Scientist: The target is an acyl-CoA thioesterase from a Magnetococcales bacterium.

Target sequence: MSIVDPKNIVLKAFVMPPDLNFHGTLFGGAMLAYLDQAGAMVAQKRSKSRVFLVAMNKANFMAPSMLNDSITIYGKVAHVGNTSMTIQLEAWREDPITQEKQLSAEAEATYVSIDSNLKPWPVDR

Starting minibinder sequence: QFRFRFNFLKGDLEELRKLLLRFYLYVFIRRNGLPDPSSISPEDLKKVNEQVEAKYEEWKKEFEAAQ

Predicted complex (target, then binder):
């Protein structure tokens, strides 16, 4: 089933001036921060626990995002290990004037569920 | 610095409307070179509110479908 489904929406954001590179497009690091934030939220919900990013397994940038675009980040759990969760993520931009929608970035990130001492513990407890 | 983000897992619709108004006011002010929100004419404010309401209804539908 496609990740692009209202049930998988995690985060909506607007591209603002501080996040632009000198080309006038969303800085790749800022997009990664959006993706990480969304991935962590999914993993936290799944484990009912604080989580720690341990890997950005892949990240691909398909299209630039521009000032004033809205970004919709979809996320879903792709795999659950003993203490880890791998999250599939897609960031879709929408042009504020034309409302044209376009896949801007995708990622796969792995999080570990952690206890109060920052030690890994089971996702399902 | 994260005031233009809406959390779909924990958000509520009142906060969504506030965020959209904040964003569309900001965009209008910048595009028209205005000093602040108080300088927006009533006619232009109506246009901003129309943009906000349209996007609010779209995102509200998505948010409700996600519940």
């Amino acid at each position: 089933m496609s990740i692009v489904d209202p049930k998988n929406i995690v985060l909506k954001a607007f591209v603002m001036p501080p996040d632009l590179n000198f080309h006038g497009t969303l800085f790749g690091g800022a997009m990664l921060a959006y993706l990480d934030q969304a991935g962590a939220m999914v993993a936290q919900k799944r484990s009912k626990s604080r989580v720690f990013l341990v890997a950005m397994n892949k990240a691909n940038f398909m299209a630039p995002s521009m000032l004033n675009d809205s970004i919709t980040i979809y996320g879903k759990v792709a795999h659950v290990g003993n203490t880890s969760m791998t999250i599939q993520l897609e960031a879709w931009r929408e042009d504020p004037i034309t409302q044209e929608k376009q896949l801007s970035a995708e990622a796969e990130a792995t999080y570990v569920s952690i206890d109060s001492n920052l030690k890994p513990w089971p996702v399902d407890r | 610095q994260f005031r233009f983000r809406f959390n779909f897992l924990k958000g509520d619709l009142e906060e969504l409307r506030k965020l959209l108004l904040r964003f569309y006011l900001y965009v209008f002010i910048r595009r028209n070179g205005l000093p602040d929100p108080s300088s927006i004419s009533p006619e232009d404010l109506k246009k901003v509110n129309e943009q906000v309401e349209a996007k609010y209804e779209e995102w509200k539908k998505e948010f409700e479908a996600a519940q």

Colleague: All structures and binding effects here are computational predictions, not experimental measurements.

Scientist: The first candidate carries E62K and A66S, in the binder's second helix. Glu62 lies against target Ile9 and forms a salt bridge with target Lys12, while Ala66 grazes target Pro6 and Lys7. Does it bind more tightly than the starting design?

Colleague: No, predicted binding is far weaker, and no reliable bound arrangement emerges. Lysine would put a positive charge beside target Lys12, plausibly turning attraction into repulsion, though the serine may contribute. We keep the starting design.

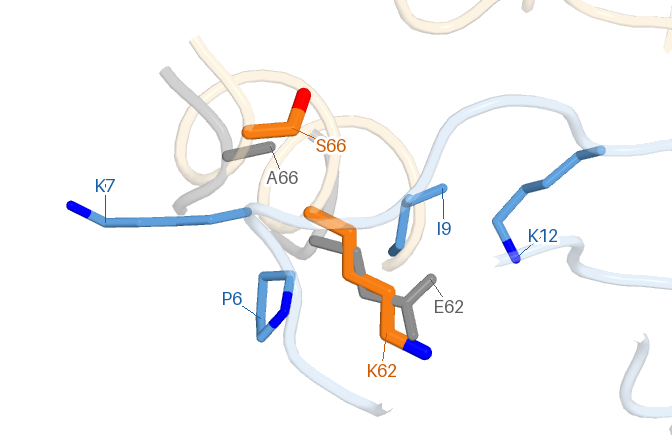
E62K and A66S near target Pro6, Lys7, Ile9 and Lys12, with old side chains gray, new ones orange and target residues blue. The close-ups each come from a single predicted structure, whose polar contacts are dashed; only those that persist from model to model count as bonds in the text.

Scientist: Next, F8Y with E62D. Binder Phe8, in a loop, touches target Ile9, Val10 and Lys12 and makes a backbone hydrogen bond with Val10. Glu62 holds that salt bridge. Does the pair hurt or help?

Colleague: Neither; predicted binding is about the same. Tyr8 keeps those contacts and adds target Leu11, while Asp62 retains the salt bridge and rests against target Lys12. Preserving the ring and the negative charge probably explains the tolerance. Neither mutation is adopted.

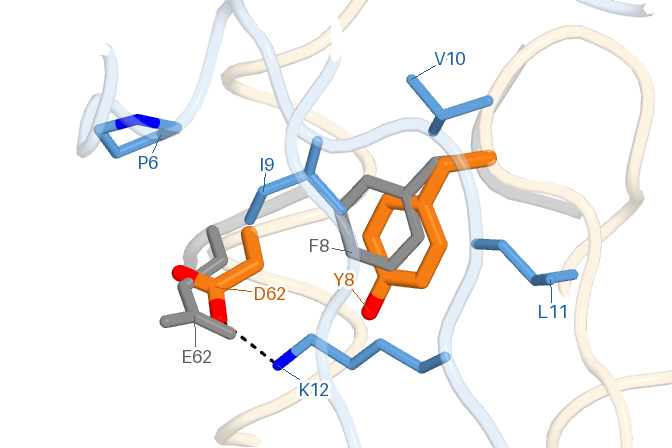
F8Y and E62D with target Ile9, Val10, Leu11 and Lys12.

Scientist: What about A66V alone, where the binder's alanine only brushes target Pro6 and Lys7? Is that a better binder?

Colleague: Yes, it is predicted to be better. Val66 settles against target Lys7 and Ile9. Elsewhere, binder Phe8 gains target Leu11 and binder Trp59 loses target Ser70. The larger nonpolar side chain probably fills space that alanine leaves open. This becomes the best design so far.

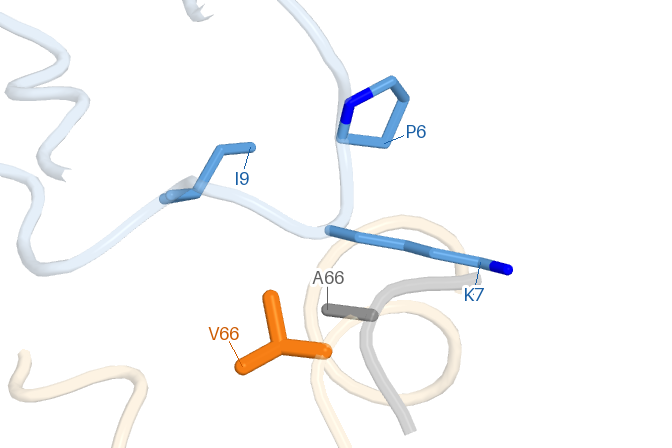
A66V beside target Pro6, Lys7 and Ile9.

Scientist: Now F4L and K55A. Phe4, on the binder's strand, makes a backbone hydrogen bond with target Phe14 and touches target Met16. Lys55, in the second helix, forms a salt bridge with target Glu94. Is binding better afterward?

Colleague: No, it is predicted to be much worse. Leu4 keeps the hydrogen bond and touches both Phe14 and Met16, but Ala55 has no lasting target contact. Losing the charge pair could be costly, as could losing the ring; this candidate can't separate them. We stay with the A66V design.

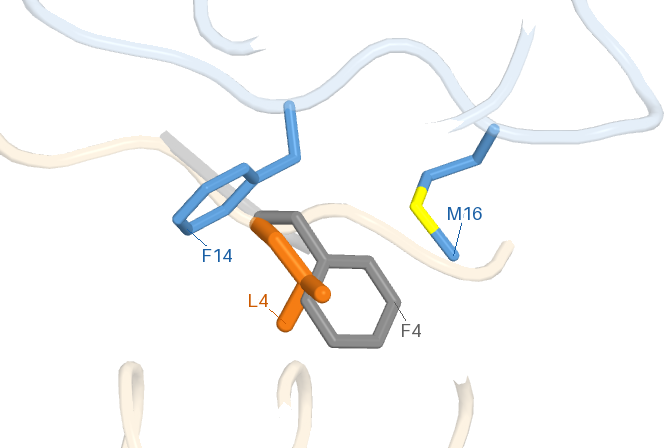
F4L beside target Phe14 and Met16.

Scientist: L20Q changes a leucine in the binder's first helix that rests on target Phe14. Should I worry about binding?

Colleague: Yes, it is predicted to worsen sharply. Gln20 makes no steady contact with the target. Leucine presumably gives the phenylalanine ring a nonpolar surface that a polar amide replaces poorly. Leu20 stays.

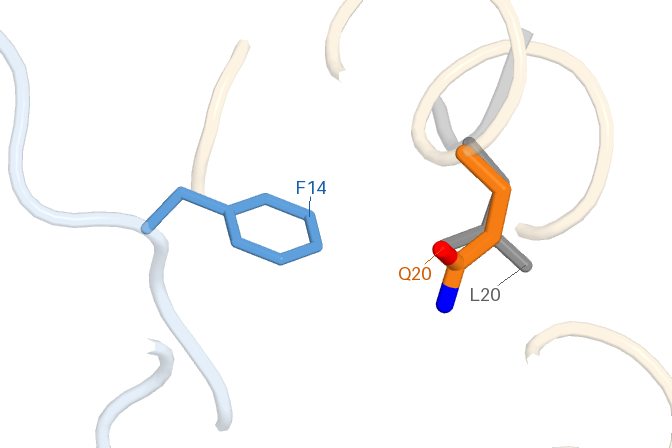
L20Q beside target Phe14.

Scientist: Take L9K with E58A. Binder Leu9, in the loop, contacts target Val10, Met41 and Lys45. Glu58, in the second helix, sits near the like-charged target Glu94. Do you estimate that binding improves, suffers or holds?

Colleague: It likely suffers badly. Lys9 keeps only Val10, and Ala58 has no stable contact. Lysine may fit poorly beside nonpolar Met41 and positive Lys45, outweighing any relief from removing the acid, although E58A could carry its own cost. Both are dropped.

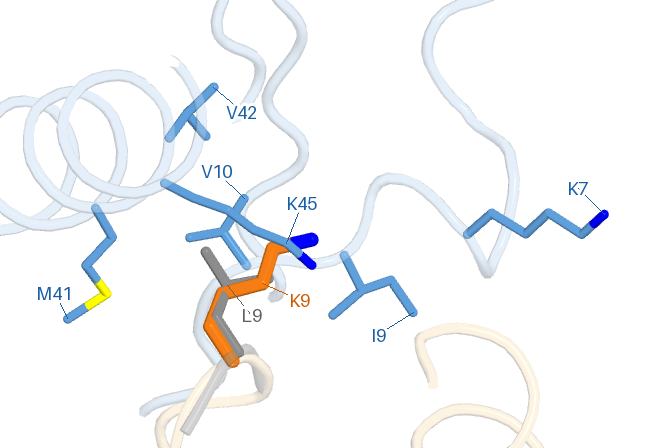
L9K with target Val10, Met41 and Lys45.

Scientist: E14A is in the binder's first helix and P37G is in a loop. Neither original residue steadily touches the target. Does this candidate bind more tightly than the best design so far?

Colleague: No, the prediction is far weaker binding. The replacements make no steady contact either, so contacts don't explain it. Swapping rigid proline for flexible glycine might loosen the binder's fold, but that is conjecture. Neither is kept.

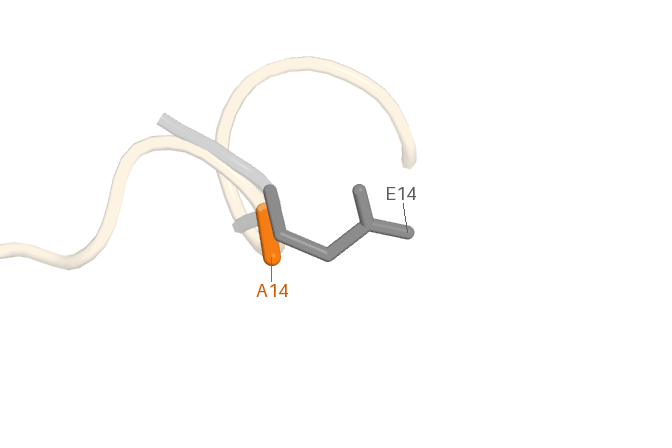
E14A, with no target residue close enough to be drawn.

Scientist: Then F2E with E62D. Binder Phe2, in the opening loop, has no lasting target contact, and Glu62 touches target Ile9 and pairs with target Lys12. Help or harm?

Colleague: They are predicted to help. Glu2 makes no steady contact, Asp62 keeps both partners while also lying against Lys12, and binder Ala65 gains target Pro6. Since E62D brought no gain alongside F8Y, F2E may matter, but neither is tested alone and the contacts offer no clear cause. Both join A66V in the best design so far.

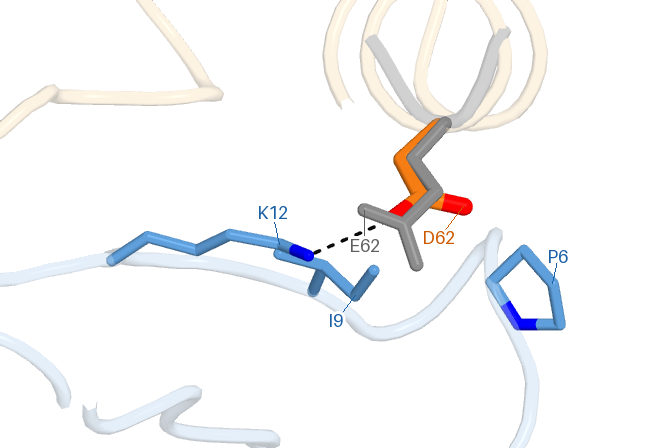
E62D with target Pro6, Ile9 and Lys12.

Scientist: Consider R5I and F23Y. Arg5, on the binder's strand, touches target Ala13 and Tyr34 and hydrogen-bonds to target Gln37. Phe23, in the first helix, contacts target Phe14, Met16 and Asn68. Is this version the better binder?

Colleague: Yes, according to the prediction. Ile5 gives up the Gln37 bond but adds target Leu11 to Ala13 and Tyr34. Tyr23 stays on Phe14 and Met16 and now hydrogen-bonds to Asn68. Binder Phe4 and Arg30 gain contact with target Phe14 and Pro17 respectively, while binder Leu19 and Tyr26 lose those same partners.

Isoleucine favors strands and suits nonpolar neighbors, and tyrosine's hydroxyl suits an asparagine, so either could be responsible. Both are carried forward.

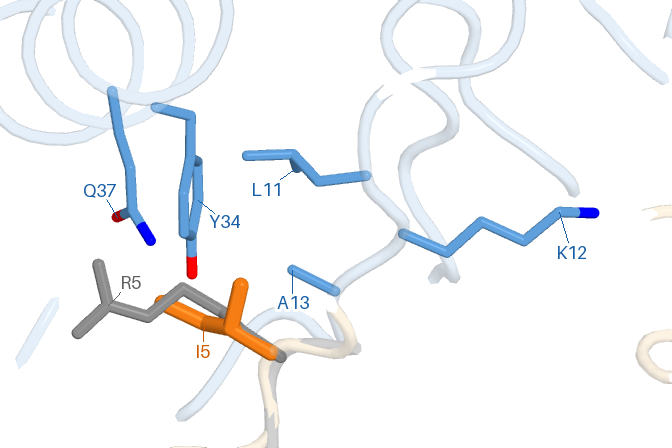
R5I with target Leu11, Ala13, Tyr34 and Gln37.

Scientist: Next come F6M and Y24I. Phe6, on the binder's strand, makes a backbone hydrogen bond with target Lys12, and Tyr24, in the first helix, skims target Phe14. Is binding better, or not?

Colleague: Not better; it is predicted to be worse. Met6 keeps the backbone bond, and Ile24 has no steady contact. Binder Leu19 regains target Phe14, while binder Arg30 loses target Pro17. These shifts explain little, though the two rings might support the binder's own core. We keep both rings.

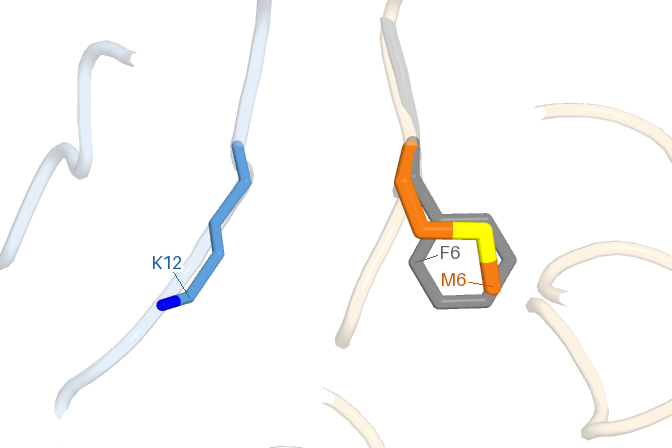
F6M beside target Lys12.

Scientist: Now E2N and Y23H. Binder Glu2 just grazes target Met16, while Tyr23 lies on target Phe14 and Met16 and bonds to Asn68. Is there cause for concern?

Colleague: Yes, binding is predicted to weaken. Asn2 has no lasting contact and His23 retains only Phe14, although binder Leu19 and Tyr26 regain target Phe14 and Pro17. The smaller histidine probably can't span this patch as tyrosine does, but E2N may share the cost. Neither is adopted.

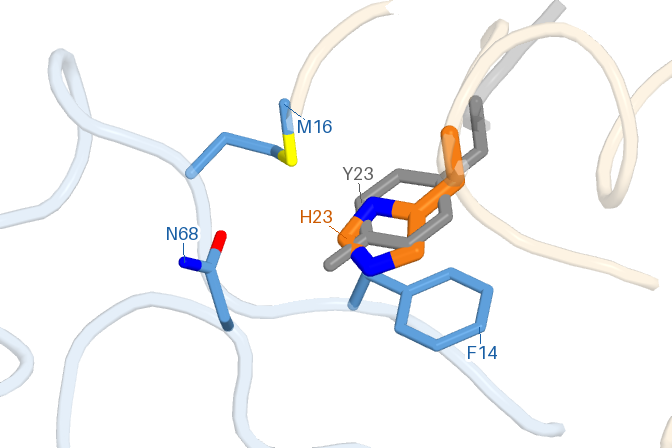
Y23H with target Phe14, Met16 and Asn68.

Scientist: Y23L comes with V66A. Binder Tyr23 has those same partners, and Val66 now rests on target Ile9. What is your estimate for binding?

Colleague: It is likely to be greatly impaired. Leu23 touches only target Phe14, and Ala66 merely brushes target Pro6 and Lys7. Binder Phe4 and Leu20 also lose target Phe14, and binder Ile5 loses target Ala13. Reversing the favorable A66V probably costs something, and leucine lacks tyrosine's reach and hydroxyl. Tyr23 and Val66 stay.

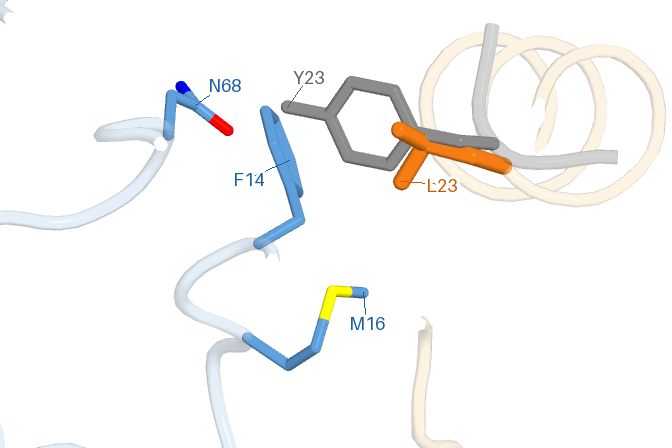
Y23L with target Phe14, Met16 and Asn68.

Scientist: How about F8Q and E58I? Binder Phe8 lies along target Ile9, Val10, Leu11 and Lys12, with its backbone bond to Val10. Binder Glu58 remains near target Glu94. Is binding tighter?

Colleague: No, it is predicted to be far weaker, with no dependable bound structure from which to read contacts. Tyrosine appears tolerated at position 8, so this largely nonpolar stretch may need a ring that glutamine can't supply. E58I could also contribute. Both are set aside.

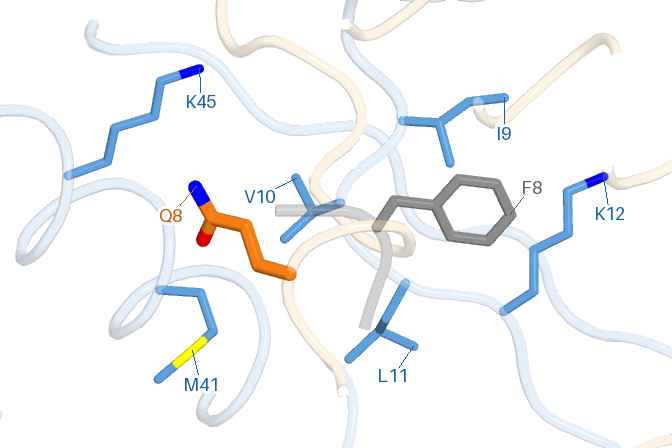
F8Q, laid onto the earlier design's pose, with target Ile9, Val10, Leu11 and Lys12.

Scientist: Then F4Y with E58H. Binder Phe4 now touches both target Phe14 and Met16 and keeps its backbone bond to Phe14, and Glu58 is still beside target Glu94. Do they hurt or help?

Colleague: They hurt, in the prediction. Tyr4 preserves the contacts and His58 makes no steady ones, so the cause is unclear. Removing the apparent charge repulsion at position 58 again brings no net gain, though always alongside another mutation. The best design so far stands.

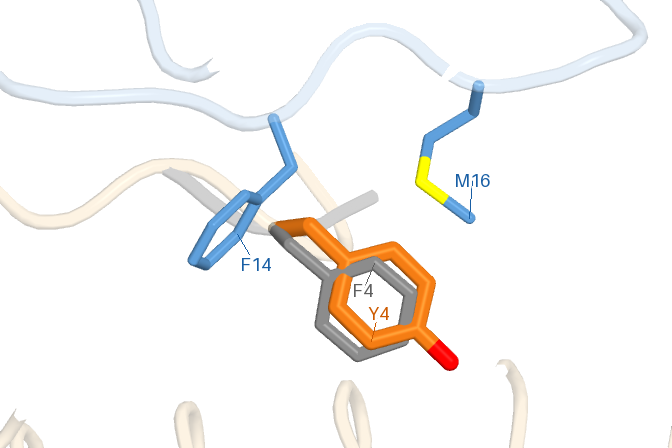
F4Y beside target Phe14 and Met16.

Scientist: W59Q changes a tryptophan in the binder's second helix that lies against target Lys12 and Phe14. Does that make a better binder?

Colleague: No, it is modelled as a much poorer one. Gln59 hardly reaches either residue. Binder Asp62 no longer rests against Lys12, and binder Arg30 loses target Pro17. New contacts from binder Asn7, Tyr23 and Tyr26 apparently don't compensate. Tryptophan's broad ring probably covers both the lysine's carbon chain and the phenylalanine, which glutamine is too small and polar to do. Trp59 stays.

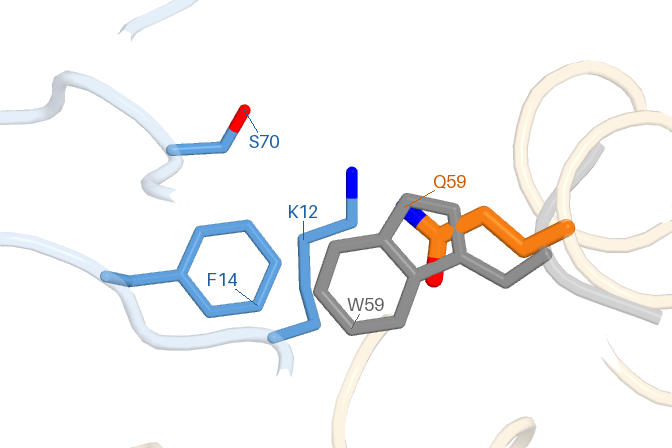
W59Q with target Lys12, Phe14 and Ser70.

Scientist: Next, F4A and R31Y. Binder Phe4 sits on target Phe14 and Met16, and Arg31, in the first helix, lightly touches target Asn68. Is binding better after these?

Colleague: No, it is computed to be worse. Ala4 keeps the backbone bond and both neighbors, Tyr31 has no steady contact, and binder Tyr26 regains target Pro17. Alanine offers less surface, but size alone wouldn't explain the losses with both leucine and tyrosine, and each comes with a second mutation. Neither change is kept.

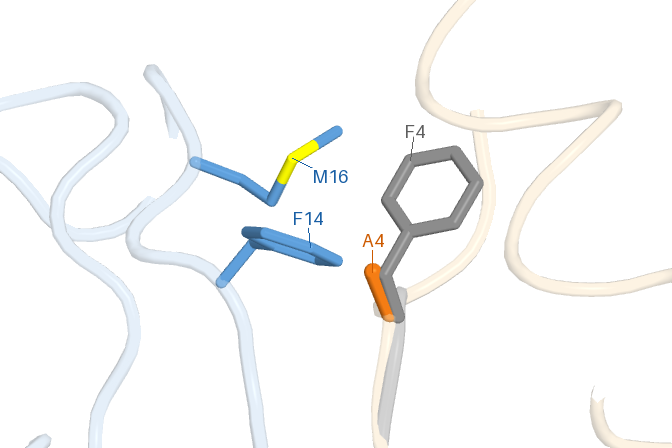
F4A beside target Phe14 and Met16.

Scientist: L20E replaces the binder leucine resting on target Phe14. Should I worry about that?

Colleague: Yes, predicted binding falls steeply, even though Glu20 still touches Phe14. Together with L20Q, this suggests that contact alone is insufficient and the side chain needs to be nonpolar. Leu20 remains.

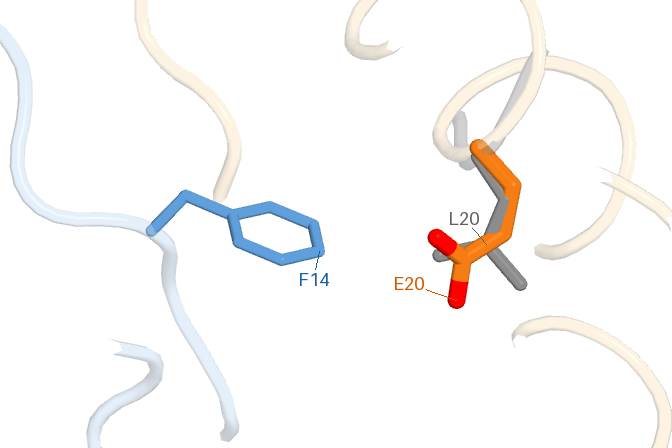
L20E beside target Phe14.

Scientist: Which design comes out best overall?

Colleague: The one combining F2E, R5I, F23Y, E62D and A66V. Its predicted binding is far better than the start's, and its interface is modelled with confidence.

Final sequence: QERFIFNFLKGDLEELRKLLLRYYLYVFIRRNGLPDPSSISPEDLKKVNEQVEAKYEEWKKDFEAVQ

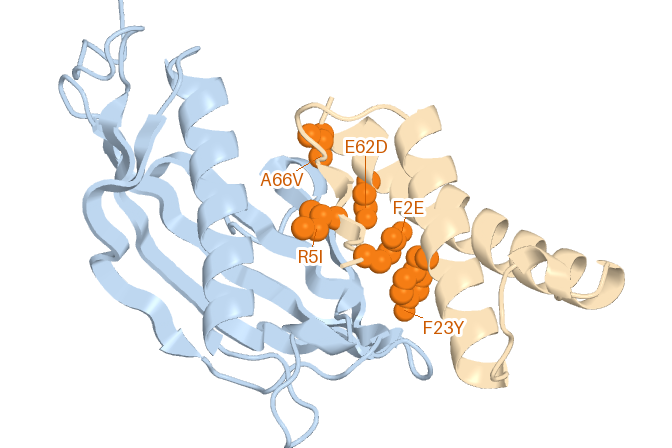
The final complex, with the target pale blue, the binder pale orange and side chains that differ from the start as orange spheres.

Scientist: So what does this target want from a binder?

Colleague: The predictions favor backbone pairing from binder positions 4, 6 and 8 to target Phe14, Lys12 and Val10, surrounded by nonpolar side chains. Single mutations give the clearest evidence: leucine at binder position 20 against target Phe14, tryptophan at 59 across target Lys12 and Phe14, and valine rather than alanine at 66 by target Ile9.

Paired mutations more tentatively favor binder Phe4, Ile5, a ring at 8, Leu9 against target Met41, Tyr23 bonding to target Asn68, and an acid at 62 for target Lys12. The predictions argue against polar replacements at binder positions 8, 9, 20 and 59, a positive charge at 62, and smaller side chains at 23. They also caution against assuming that a residue is expendable because it has little target contact or sits near a like charge.